How can an antibody hold a largely helical surface where nonpolar side chains lie among acidic and amide groups? Burying the nonpolar ones is favorable, but covering their polar neighbors strips away water whose hydrogen bonds need replacing. The target posing this problem is an antitoxin VbhA domain-containing protein from Planctomycetota, possibly a single domain of it.

Target sequence: MSATATPSVLDRMLDPVRDCLTPEVARRILALRADPVTQAKLDEYAEKNAGGTITPAELDEYDAMVQAGNMIAVLQAKARAVVGR

Starting antibody Fv: VH: QVQLVQSGGEVKKPGASVKVSCKASGYTRTLTNISWVRQAPGQGLEWMGWIFPFIGETKYAQKVQGRVSMTIDTHTSTANMELRSLRSDDTAVYYCAKGAPPWSSLGFGYGLDVWGQGTTVTVSS VL: DVVMTQSPLSLPVTLGQPASISCRSSQSLLDSDGNNFLSWFQQRPGQSPRRLIYKASNRASGVPDRFSGSGSGTDFTLKISRVEAEDVGVYYCMQILQLPATFGGGTKVEIK

Predicted starting complex, target first:
């Protein structure tokens, strides 16, 4: 059982998306995955960021990728609620 | 570079609660999730749980389920872990560690690539 | 839960000689994309853990090239090609393919 953290504003703003999704569309959203090239770039930037070698230009791109991933993660959480019970 | 700095050690009696904080510094916009790991004296590492605030998710290890709460204050970039109803076998060093971002090949909440320095919690009568 | 079993539990080594640590999981750590979700950590005496290897074989930033990881599925190995005095500590494997994340019991490396 999970204890609930305070939901982000983004999570709350996107809660109505649940009403727009059919179970079929929700399952397709849940199946979304980054391709191997995108995953490799994220891994590279994560390592550079953790090790302190990421350049400012790389950090800008990494930030954009992380924000896009966060958005997709929120959408996938809404999709899980649709296909649950 | 992201660094994680934890609160100082504590001595507690059985039945009390403890709250350990973990403050991220450096460029924290890419910080998405935190795991907590503890280590009893002379023992190995034990994962306690994980929090990903963007989707309001927490996951706790079964052994501490019901006694633990994890939060992140995104305004201050500070994660907190509270463990209640302390027992002598909760004596351990408690670590926070950051996970990988969404969609990396390491998956949500994984990686544990940056660790805090640890917080010693001693539970004794 | 996925059980992680390390061997040996204690590994005395001579400086400059190789060291090898084994980790076995009770379930495959290979995901659908062909990645092995196995990490190796080093914990020097009195310090926090430090990640050495991720995805079974990739060295983390700043880790010397004398450390290497190999294996797939359920069987994994961490090797140190030439042990140095600073390599003393406890080494842990970890899986996080399935929650809860689980660690091996640790292997204590010491200079004999």
């Amino acid at each position: 059982m999970s204890a609930t953290a305070t939901p982000s504003v983004l999570d709350r703003m996107l809660d109505p998306v649940r009403d727009c999704l059919t179970p079929e569309v929700a399952r397709r959203i849940l199946a979304l995955r980054a391709d191997p090239v995108t995953q490799a770039k994220l891994d590279e930037y994560a390592e550079k960021n953790a090790g302190g070698t990421i350049t400012p230009a790389e950090l800008d791109e990494y930030d954009a990728m992380v924000q896009a991933g966060n958005m997709i993660a929120v959408l996938q959480a809404k999709a899980r609620a649709v296909v649950g019970r | 570079q992201v660094q994680l700095v934890q609160s100082g050690g504590e001595v507690k009696k059985p039945g009390a609660s403890v709250k350990v904080s973990c403050k991220a510094s450096g460029y924290t916009r890419t910080l998405t999730n935190i795991s907590w790991v503890r280590q009893a004296p002379g023992q190995g590492l034990e994962w306690m749980g994980w929090i990903f605030p963007f989707i309001g998710e927490t996951k706790y290890a079964q052994k501490v389920q019901g006694r633990v709460s994890m939060t992140i204050d995104t305004h201050t970039s500070t994660a907190n872990m509270e463990l209640r109803s302390l027992r002598s076998d909760d004596t351990a060093v408690y670590y926070c560690a950051k996970g990988a971002p969404p969609w990396s090949s390491l998956g949500f909440g994984y990686g544990l690539d940056v660790w805090g320095q640890g917080t010693t919690v001693t539970v004794s009568s | 839960d996925v059980v992680m079993t390390q061997s040996p539990l204690s590994l005395p080594v001579t400086l400059g000689q190789p060291a090898s640590i084994s980790c076995r999981s009770s379930q495959s750590l290979l995901d659908s994309d062909g990645n092995n979700f196995l990490s190796w950590f080093q914990q020097r005496p009195g310090q926090s853990p430090r990640r050495l290897i991720y995805k079974a074989s990739n060295r983390a930033s700043g880790v010397p090239d004398r450390f290497s990881g190999s294996g797939s599925g359920t069987d994994f190995t961490l090797k140190i090609s030439r042990v140095e005095a600073e390599d003393v500590g406890v080494y842990y494997c970890m899986q996080i393919l399935q929650l809860p994340a689980t660690f091996g019991g640790g292997t204590k490396v010491e200079i004999k």

All structures and changes in binding described here are computed predictions, not experimental observations. Antibody residues are marked VH or VL, and unmarked residues belong to the target. Numbering is sequential along each chain. Each mutant is built on, and compared with, the best design so far.

The first mutant is VH p.Arg29Asn/VL p.Tyr54Ile. In CDR-H1, VH Arg29 forms a salt bridge with Asp63 and a backbone hydrogen bond to Gln67, while framework residue VL Tyr54 rests against Glu47. The pair is predicted to be deleterious. VH Asn29 hydrogen-bonds to Asp63, and VL Ile54 only grazes Glu47. Weaker charge pairing or lost aromatic packing could be responsible, and the starting design stays.

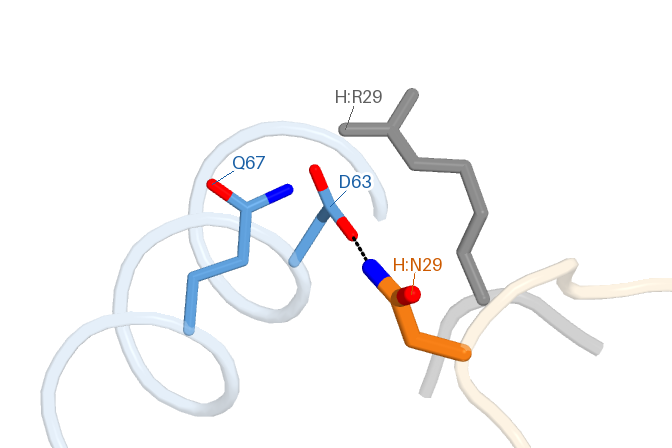
VH p.Arg29Asn beside Asp63 and Gln67, with the old side chain gray, the new one orange and target residues blue. Each close-up shows one of several predicted models, with close polar atoms joined by dashes; the discussion ignores those that don't recur across predictions.

In VH p.Ile55Asn/p.Pro102His, the outgoing CDR-H2 isoleucine touches Ala73 and Val74, and the CDR-H3 proline lies against Gly69 and Asn70. This mutant ranks higher and becomes the best design so far. VH Asn55 meets Asp11 and Val74, and VH His102 hydrogen-bonds to Asp43. The antibody also shifts, bringing VH Pro101 to Gln39 and Leu42. Polar groups may suit these acidic surroundings, though neither swap is tested alone.

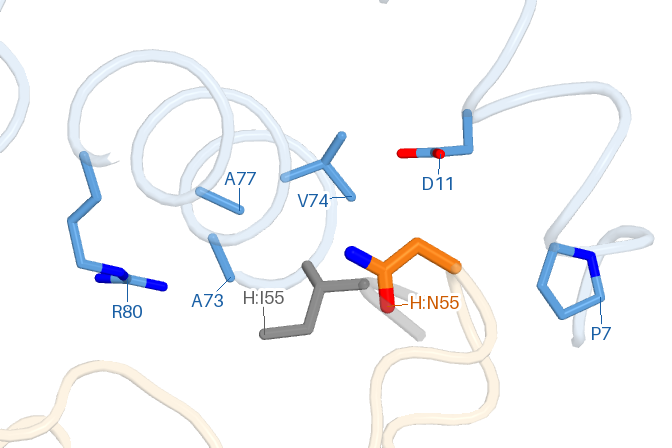
VH p.Ile55Asn with Asp11, Ala73 and Val74.

VH p.Phe54Val/p.Pro101Tyr alters a CDR-H2 ring nestled among Leu10, Asn70, Met71 and Val74, and a CDR-H3 proline contacting Gln39, Leu42, Ala46, Tyr62 and Val66. The predicted effect is negative. In a shifted pose, VH Val54 gains backbone bonding to Ser8 but leaves Leu10 and Met71, while VH Tyr101 moves to Gly69. The new hydrogen bonds probably cannot repay the lost nonpolar packing.

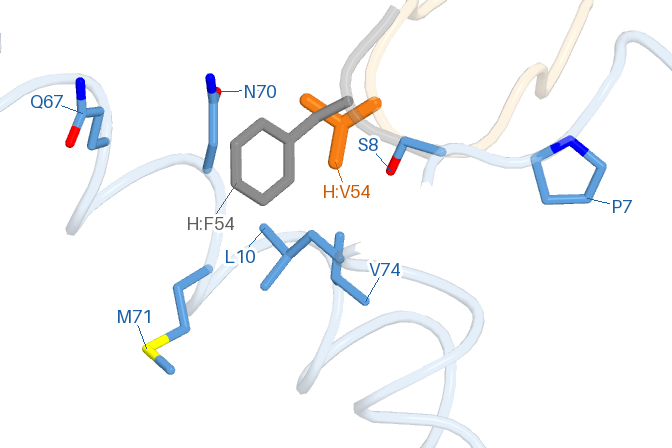
VH p.Phe54Val among Ser8, Leu10, Asn70, Met71 and Val74.

Next comes VH p.Thr30Ser/p.Asp113Ile. The CDR-H1 threonine sits against Tyr62, Asp63 and Val66, whereas the CDR-H3 aspartate has no stable partner on the target. The swaps are predicted to be beneficial, and both are carried forward. VH Ser30 hydrogen-bonds to the side chain and backbone of Asp63, and VH Ile113 covers Ala46 and Ala50. Serine may place its hydroxyl more easily, and a hydrocarbon plausibly matches alanines better than a carboxylate does.

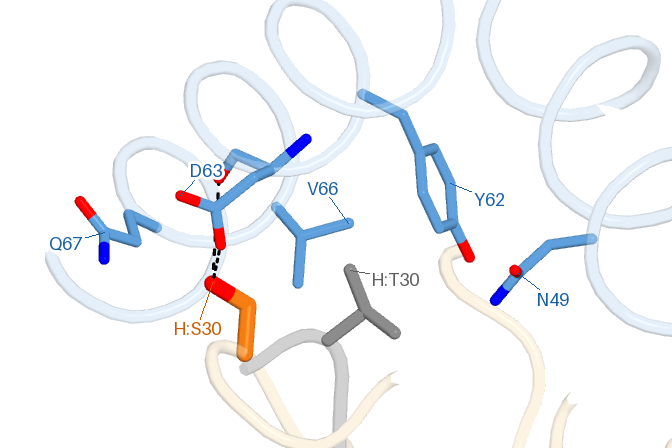
VH p.Thr30Ser with Tyr62, Asp63 and Val66.

VH p.Thr32Tyr/p.Asn55His replaces a CDR-H1 threonine that skims Val66 and the asparagine touching Val74. The result is a poorer predicted binder. VH Tyr32 packs against Val66, but VH His55 trades Val74 for Ala77, and the links from VH Phe52 to Asn70 and VH Ser104 to Arg33 disappear. The added bulk may unsettle neighboring contacts.

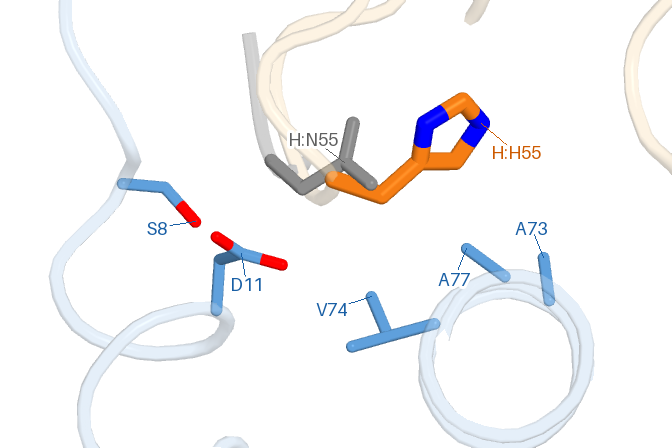
VH p.Asn55His near Asp11, Val74 and Ala77.

Before the swaps VH p.Arg29Glu/p.Phe52Asp, the arginine leans on Asp63 and the CDR-H2 phenylalanine on Asn70 and Ala73. This mutant ranks lower. VH Glu29 hydrogen-bonds to Asn49, while VH Asp52 finds no lasting contact. Repulsion from Asp63 and removal of the ring are both plausible costs.

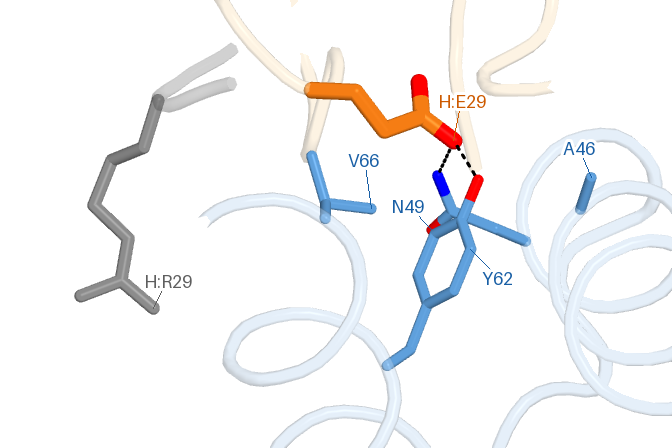
VH p.Arg29Glu near Asn49, Tyr62 and Val66, with the old binder overlaid on the new pose.

VH p.Lys98Gly/VL p.Asp33Asn removes a CDR-H3 lysine that just reaches Tyr62 and a CDR-L1 aspartate that brushes the target's Arg33. The combination is predicted to be neutral and is not kept. VH Gly98 makes no persistent contact, and VL Asn33 remains marginal. CDR-H1 contacts rearrange and VH Phe52 disengages, so gains and losses may cancel.

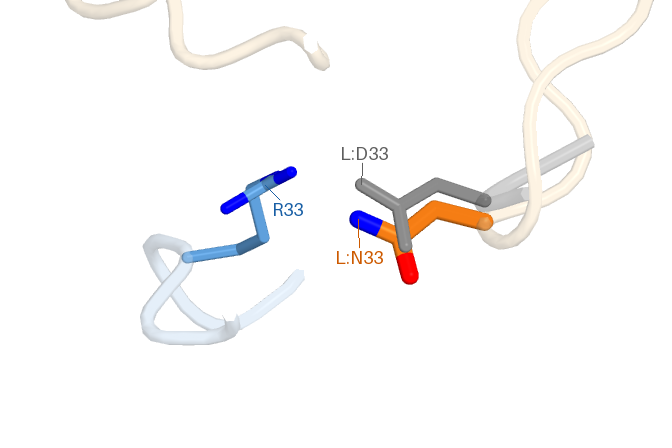
VL p.Asp33Asn beside the target's Arg33.

With VH p.Leu31Pro/p.Ile113Met, the residues replaced are a CDR-H1 leucine in faint contact with Asn70 and the isoleucine over Ala46 and Ala50. The swaps are predicted to be tolerated, leaving the best design so far unchanged. The VH Pro31 backbone bonds to Asn70, VH Met113 lies on Ala46 and Glu47, and VL Asp33 gains a salt bridge to Arg33. Methionine seems a comparable nonpolar cover, but why the added polar contacts bring no gain is unclear.

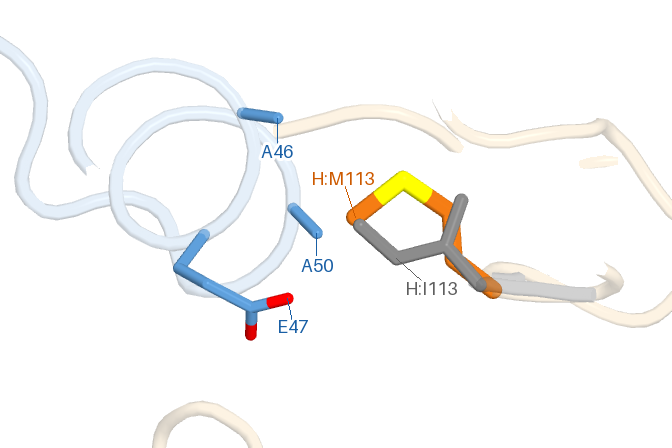
VH p.Ile113Met with Ala46, Glu47 and Ala50.

VH p.Phe54Thr/p.Pro101Val revisits the ring spanning Leu10, Asn70, Met71 and Val74, and the proline against Leu42, Ala46, Tyr62 and Val66. These swaps are predicted to be damaging. VH Thr54 hydrogen-bonds to Ser8 and Asn70 but misses Leu10 and Met71. VH Val101 retains the backbone bond to Gln39 but gives up Ala46 and Tyr62. Again, the original shapes appear to fill these patches more completely.

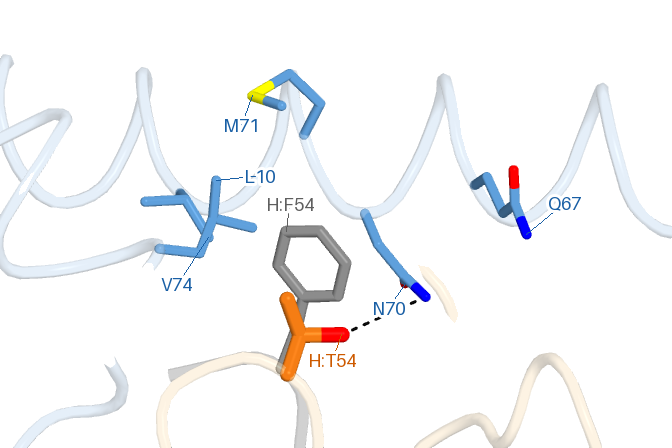
VH p.Phe54Thr among Leu10, Asn70, Met71 and Val74.

Consider VH p.Arg29Tyr/p.Phe108Leu, where the arginine touches Asp63 and the CDR-H3 phenylalanine lies across Val66, Gly69 and Asn70. Its predicted effect is negative. Neither new residue holds on to the target, and VH Pro101 loses Gln39 and Ala46, although VH Tyr110 gains a hydrogen bond to Asp43. Glycine leaves a flat spot on a helix, which a broad ring probably covers better than leucine can.

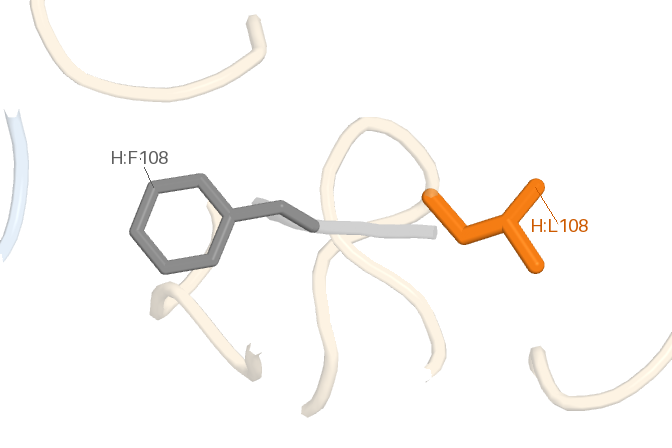
VH p.Phe108Leu, with the old binder overlaid on the new pose and no target residue near enough to draw.

VH p.Ser104Arg/VL p.Lys55Asn changes a CDR-H3 serine whose backbone bonds to Arg33 and a CDR-L2 lysine salt-bridged to Asp43. The mutant is a poorer predicted binder. As the pose shifts, VH Arg104 hydrogen-bonds to the backbones of Leu30 and Leu32 but brings its positive charge close to Arg33. VL Asn55 loses Asp43, so electrostatics likely suffer at both sites.

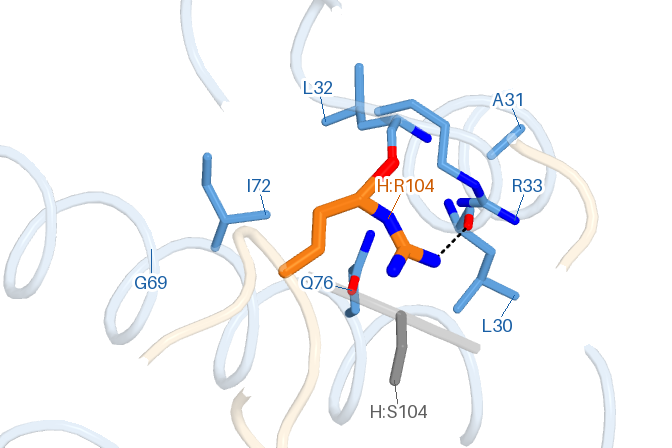
VH p.Ser104Arg near Leu30, Leu32 and Arg33, with the old binder overlaid on the new pose.

In VH p.Phe52Gln/p.Ile113Tyr, the phenylalanine starts against Asn70 and Ala73, and the isoleucine against Ala46 and Ala50. Together the swaps are predicted to be deleterious. VH Tyr113 keeps the alanines and adds a hydrogen bond to Tyr62, but VH Gln52 is disengaged and VH Phe54 loses Val74. Reduced CDR-H2 packing may outweigh the gains elsewhere.

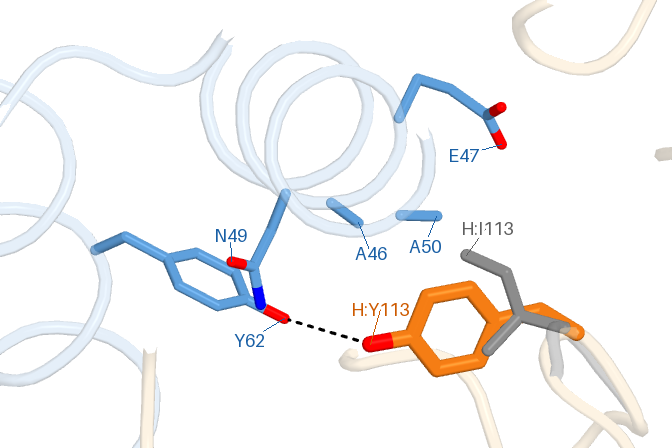
VH p.Ile113Tyr with Ala46, Ala50 and Tyr62.

Both swaps of VH p.Trp103Leu/p.Gly109Ile fall in CDR-H3. The tryptophan contacts Arg33, Ala34, Gly69 and Ile72 and bonds through its backbone to Gln39, while the glycine has no regular target contact. The pair is predicted to be advantageous and joins the best design so far. VH Leu103 fits against Arg33, Ile72 and Ala73, and backbone hydrogen bonds appear from VH Val2 to Asn49 and from VH Ser105 to Arg80. Leucine may let the loop settle differently. VH Ile109 stays off the target, so contacts do not explain any part it plays.

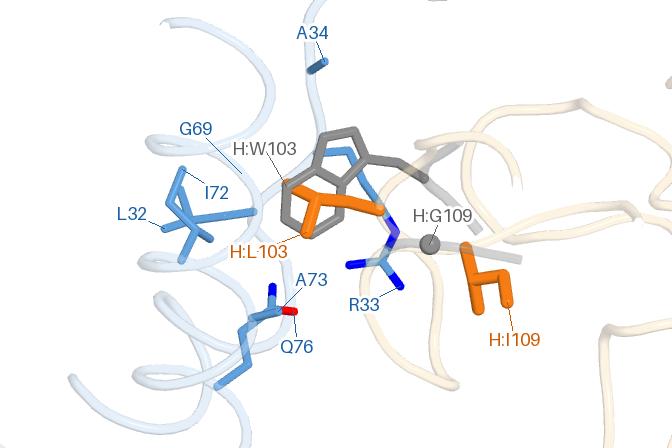
VH p.Trp103Leu/p.Gly109Ile with Arg33, Ala34, Gly69, Ile72 and Ala73.

VH p.Ser30Ala/p.Ser104Arg replaces one serine hydrogen-bonded to Asp63 and another now only skirting Arg33, Gln76 and Arg80. It ranks lower. VH Ala30 still touches Tyr62 and Val66 but no longer bonds to Asp63, and VH Arg104 again approaches Arg33. The missing hydroxyl and charge repulsion are both likely penalties.

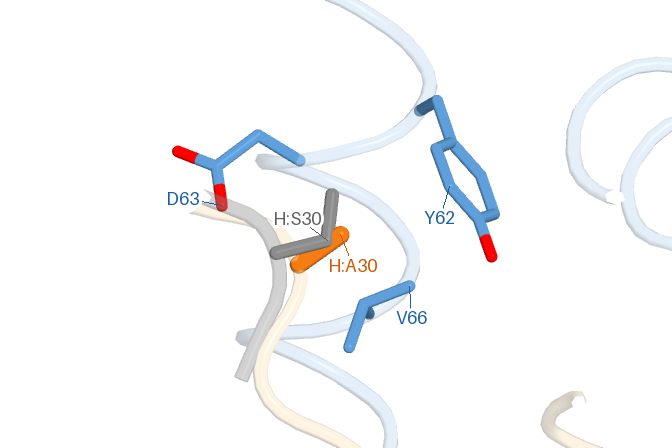
VH p.Ser30Ala beside Tyr62, Asp63 and Val66.

In VH p.Leu31Ile/p.Asn55Tyr, the outgoing leucine has a backbone bond to Asn70, and the asparagine rests on Val74. The predicted effect is strongly negative. VH Ile31 detaches, while VH Tyr55 packs against Ala73 and Val74. Elsewhere, VH Ser30 loses Val66, VH Phe54 loses Met71 and VH Ser105 loses Arg80. Branching near the backbone or the bulky ring may disturb the loops, though the contacts hardly explain so large a drop.

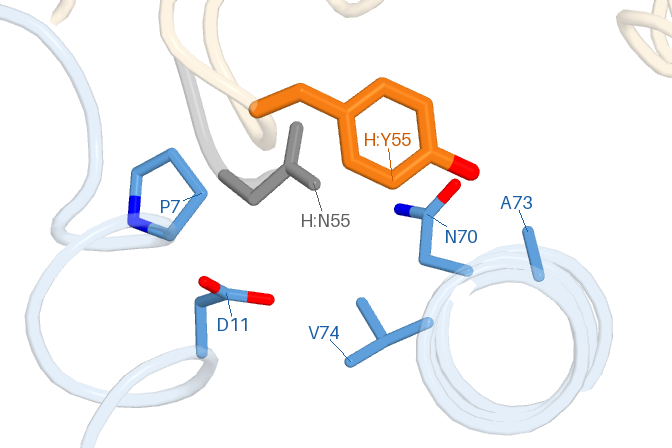
VH p.Asn55Tyr near Asp11, Ala73 and Val74.

The best design overall carries VH p.Thr30Ser/p.Ile55Asn/p.Pro102His/p.Trp103Leu/p.Gly109Ile/p.Asp113Ile. It is a far better predicted binder than the starting antibody, and its interface is modelled with confidence.

Final design: VH: QVQLVQSGGEVKKPGASVKVSCKASGYTRSLTNISWVRQAPGQGLEWMGWIFPFNGETKYAQKVQGRVSMTIDTHTSTANMELRSLRSDDTAVYYCAKGAPHLSSLGFIYGLIVWGQGTTVTVSS VL: DVVMTQSPLSLPVTLGQPASISCRSSQSLLDSDGNNFLSWFQQRPGQSPRRLIYKASNRASGVPDRFSGSGSGTDFTLKISRVEAEDVGVYYCMQILQLPATFGGGTKVEIK

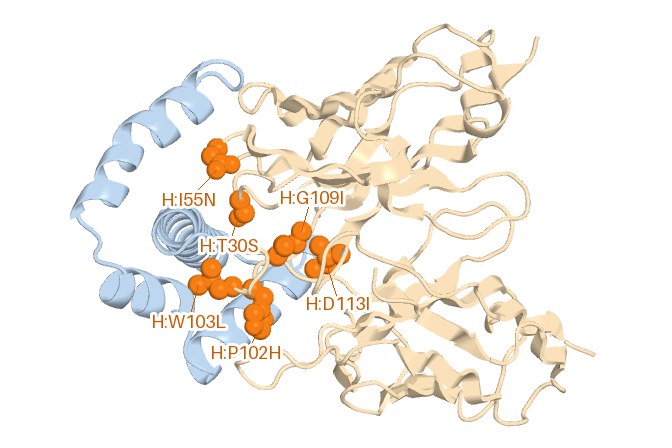
The final complex, with the target pale blue, the binder pale orange and side chains that differ from the start as orange spheres.

Because the swaps come in pairs, preferences at single positions are inferences. The predictions favor well-fitted nonpolar side chains on the target's helices: aromatic VH Phe54 over Leu10, Met71 and Val74, aromatic VH Phe108 over Gly69, compact VH Pro101 against Leu42, Tyr62 and Val66, and aliphatic VH Ile113 over Ala46 and Ala50, where methionine also appears tolerated. They favor VH Leu103 by Ile72, accompanied by VH Ile109.

Around this packing, they favor modest polar groups: VH Ser30 bonded to Asp63, VH Asn55 beside Val74, and VH His102, which ends up bonded to Gln39. The modelled salt bridges run from VL Arg51 to Glu47 and from VL Lys55 to Asp43. Keeping VH Arg29 and VH Phe52 also looks preferable, although neither is a main contact in the final design. The predictions disfavor rings at VH position 55, positive charge at VH position 104 beside Arg33, and giving up close nonpolar packing for extra hydrogen bonds.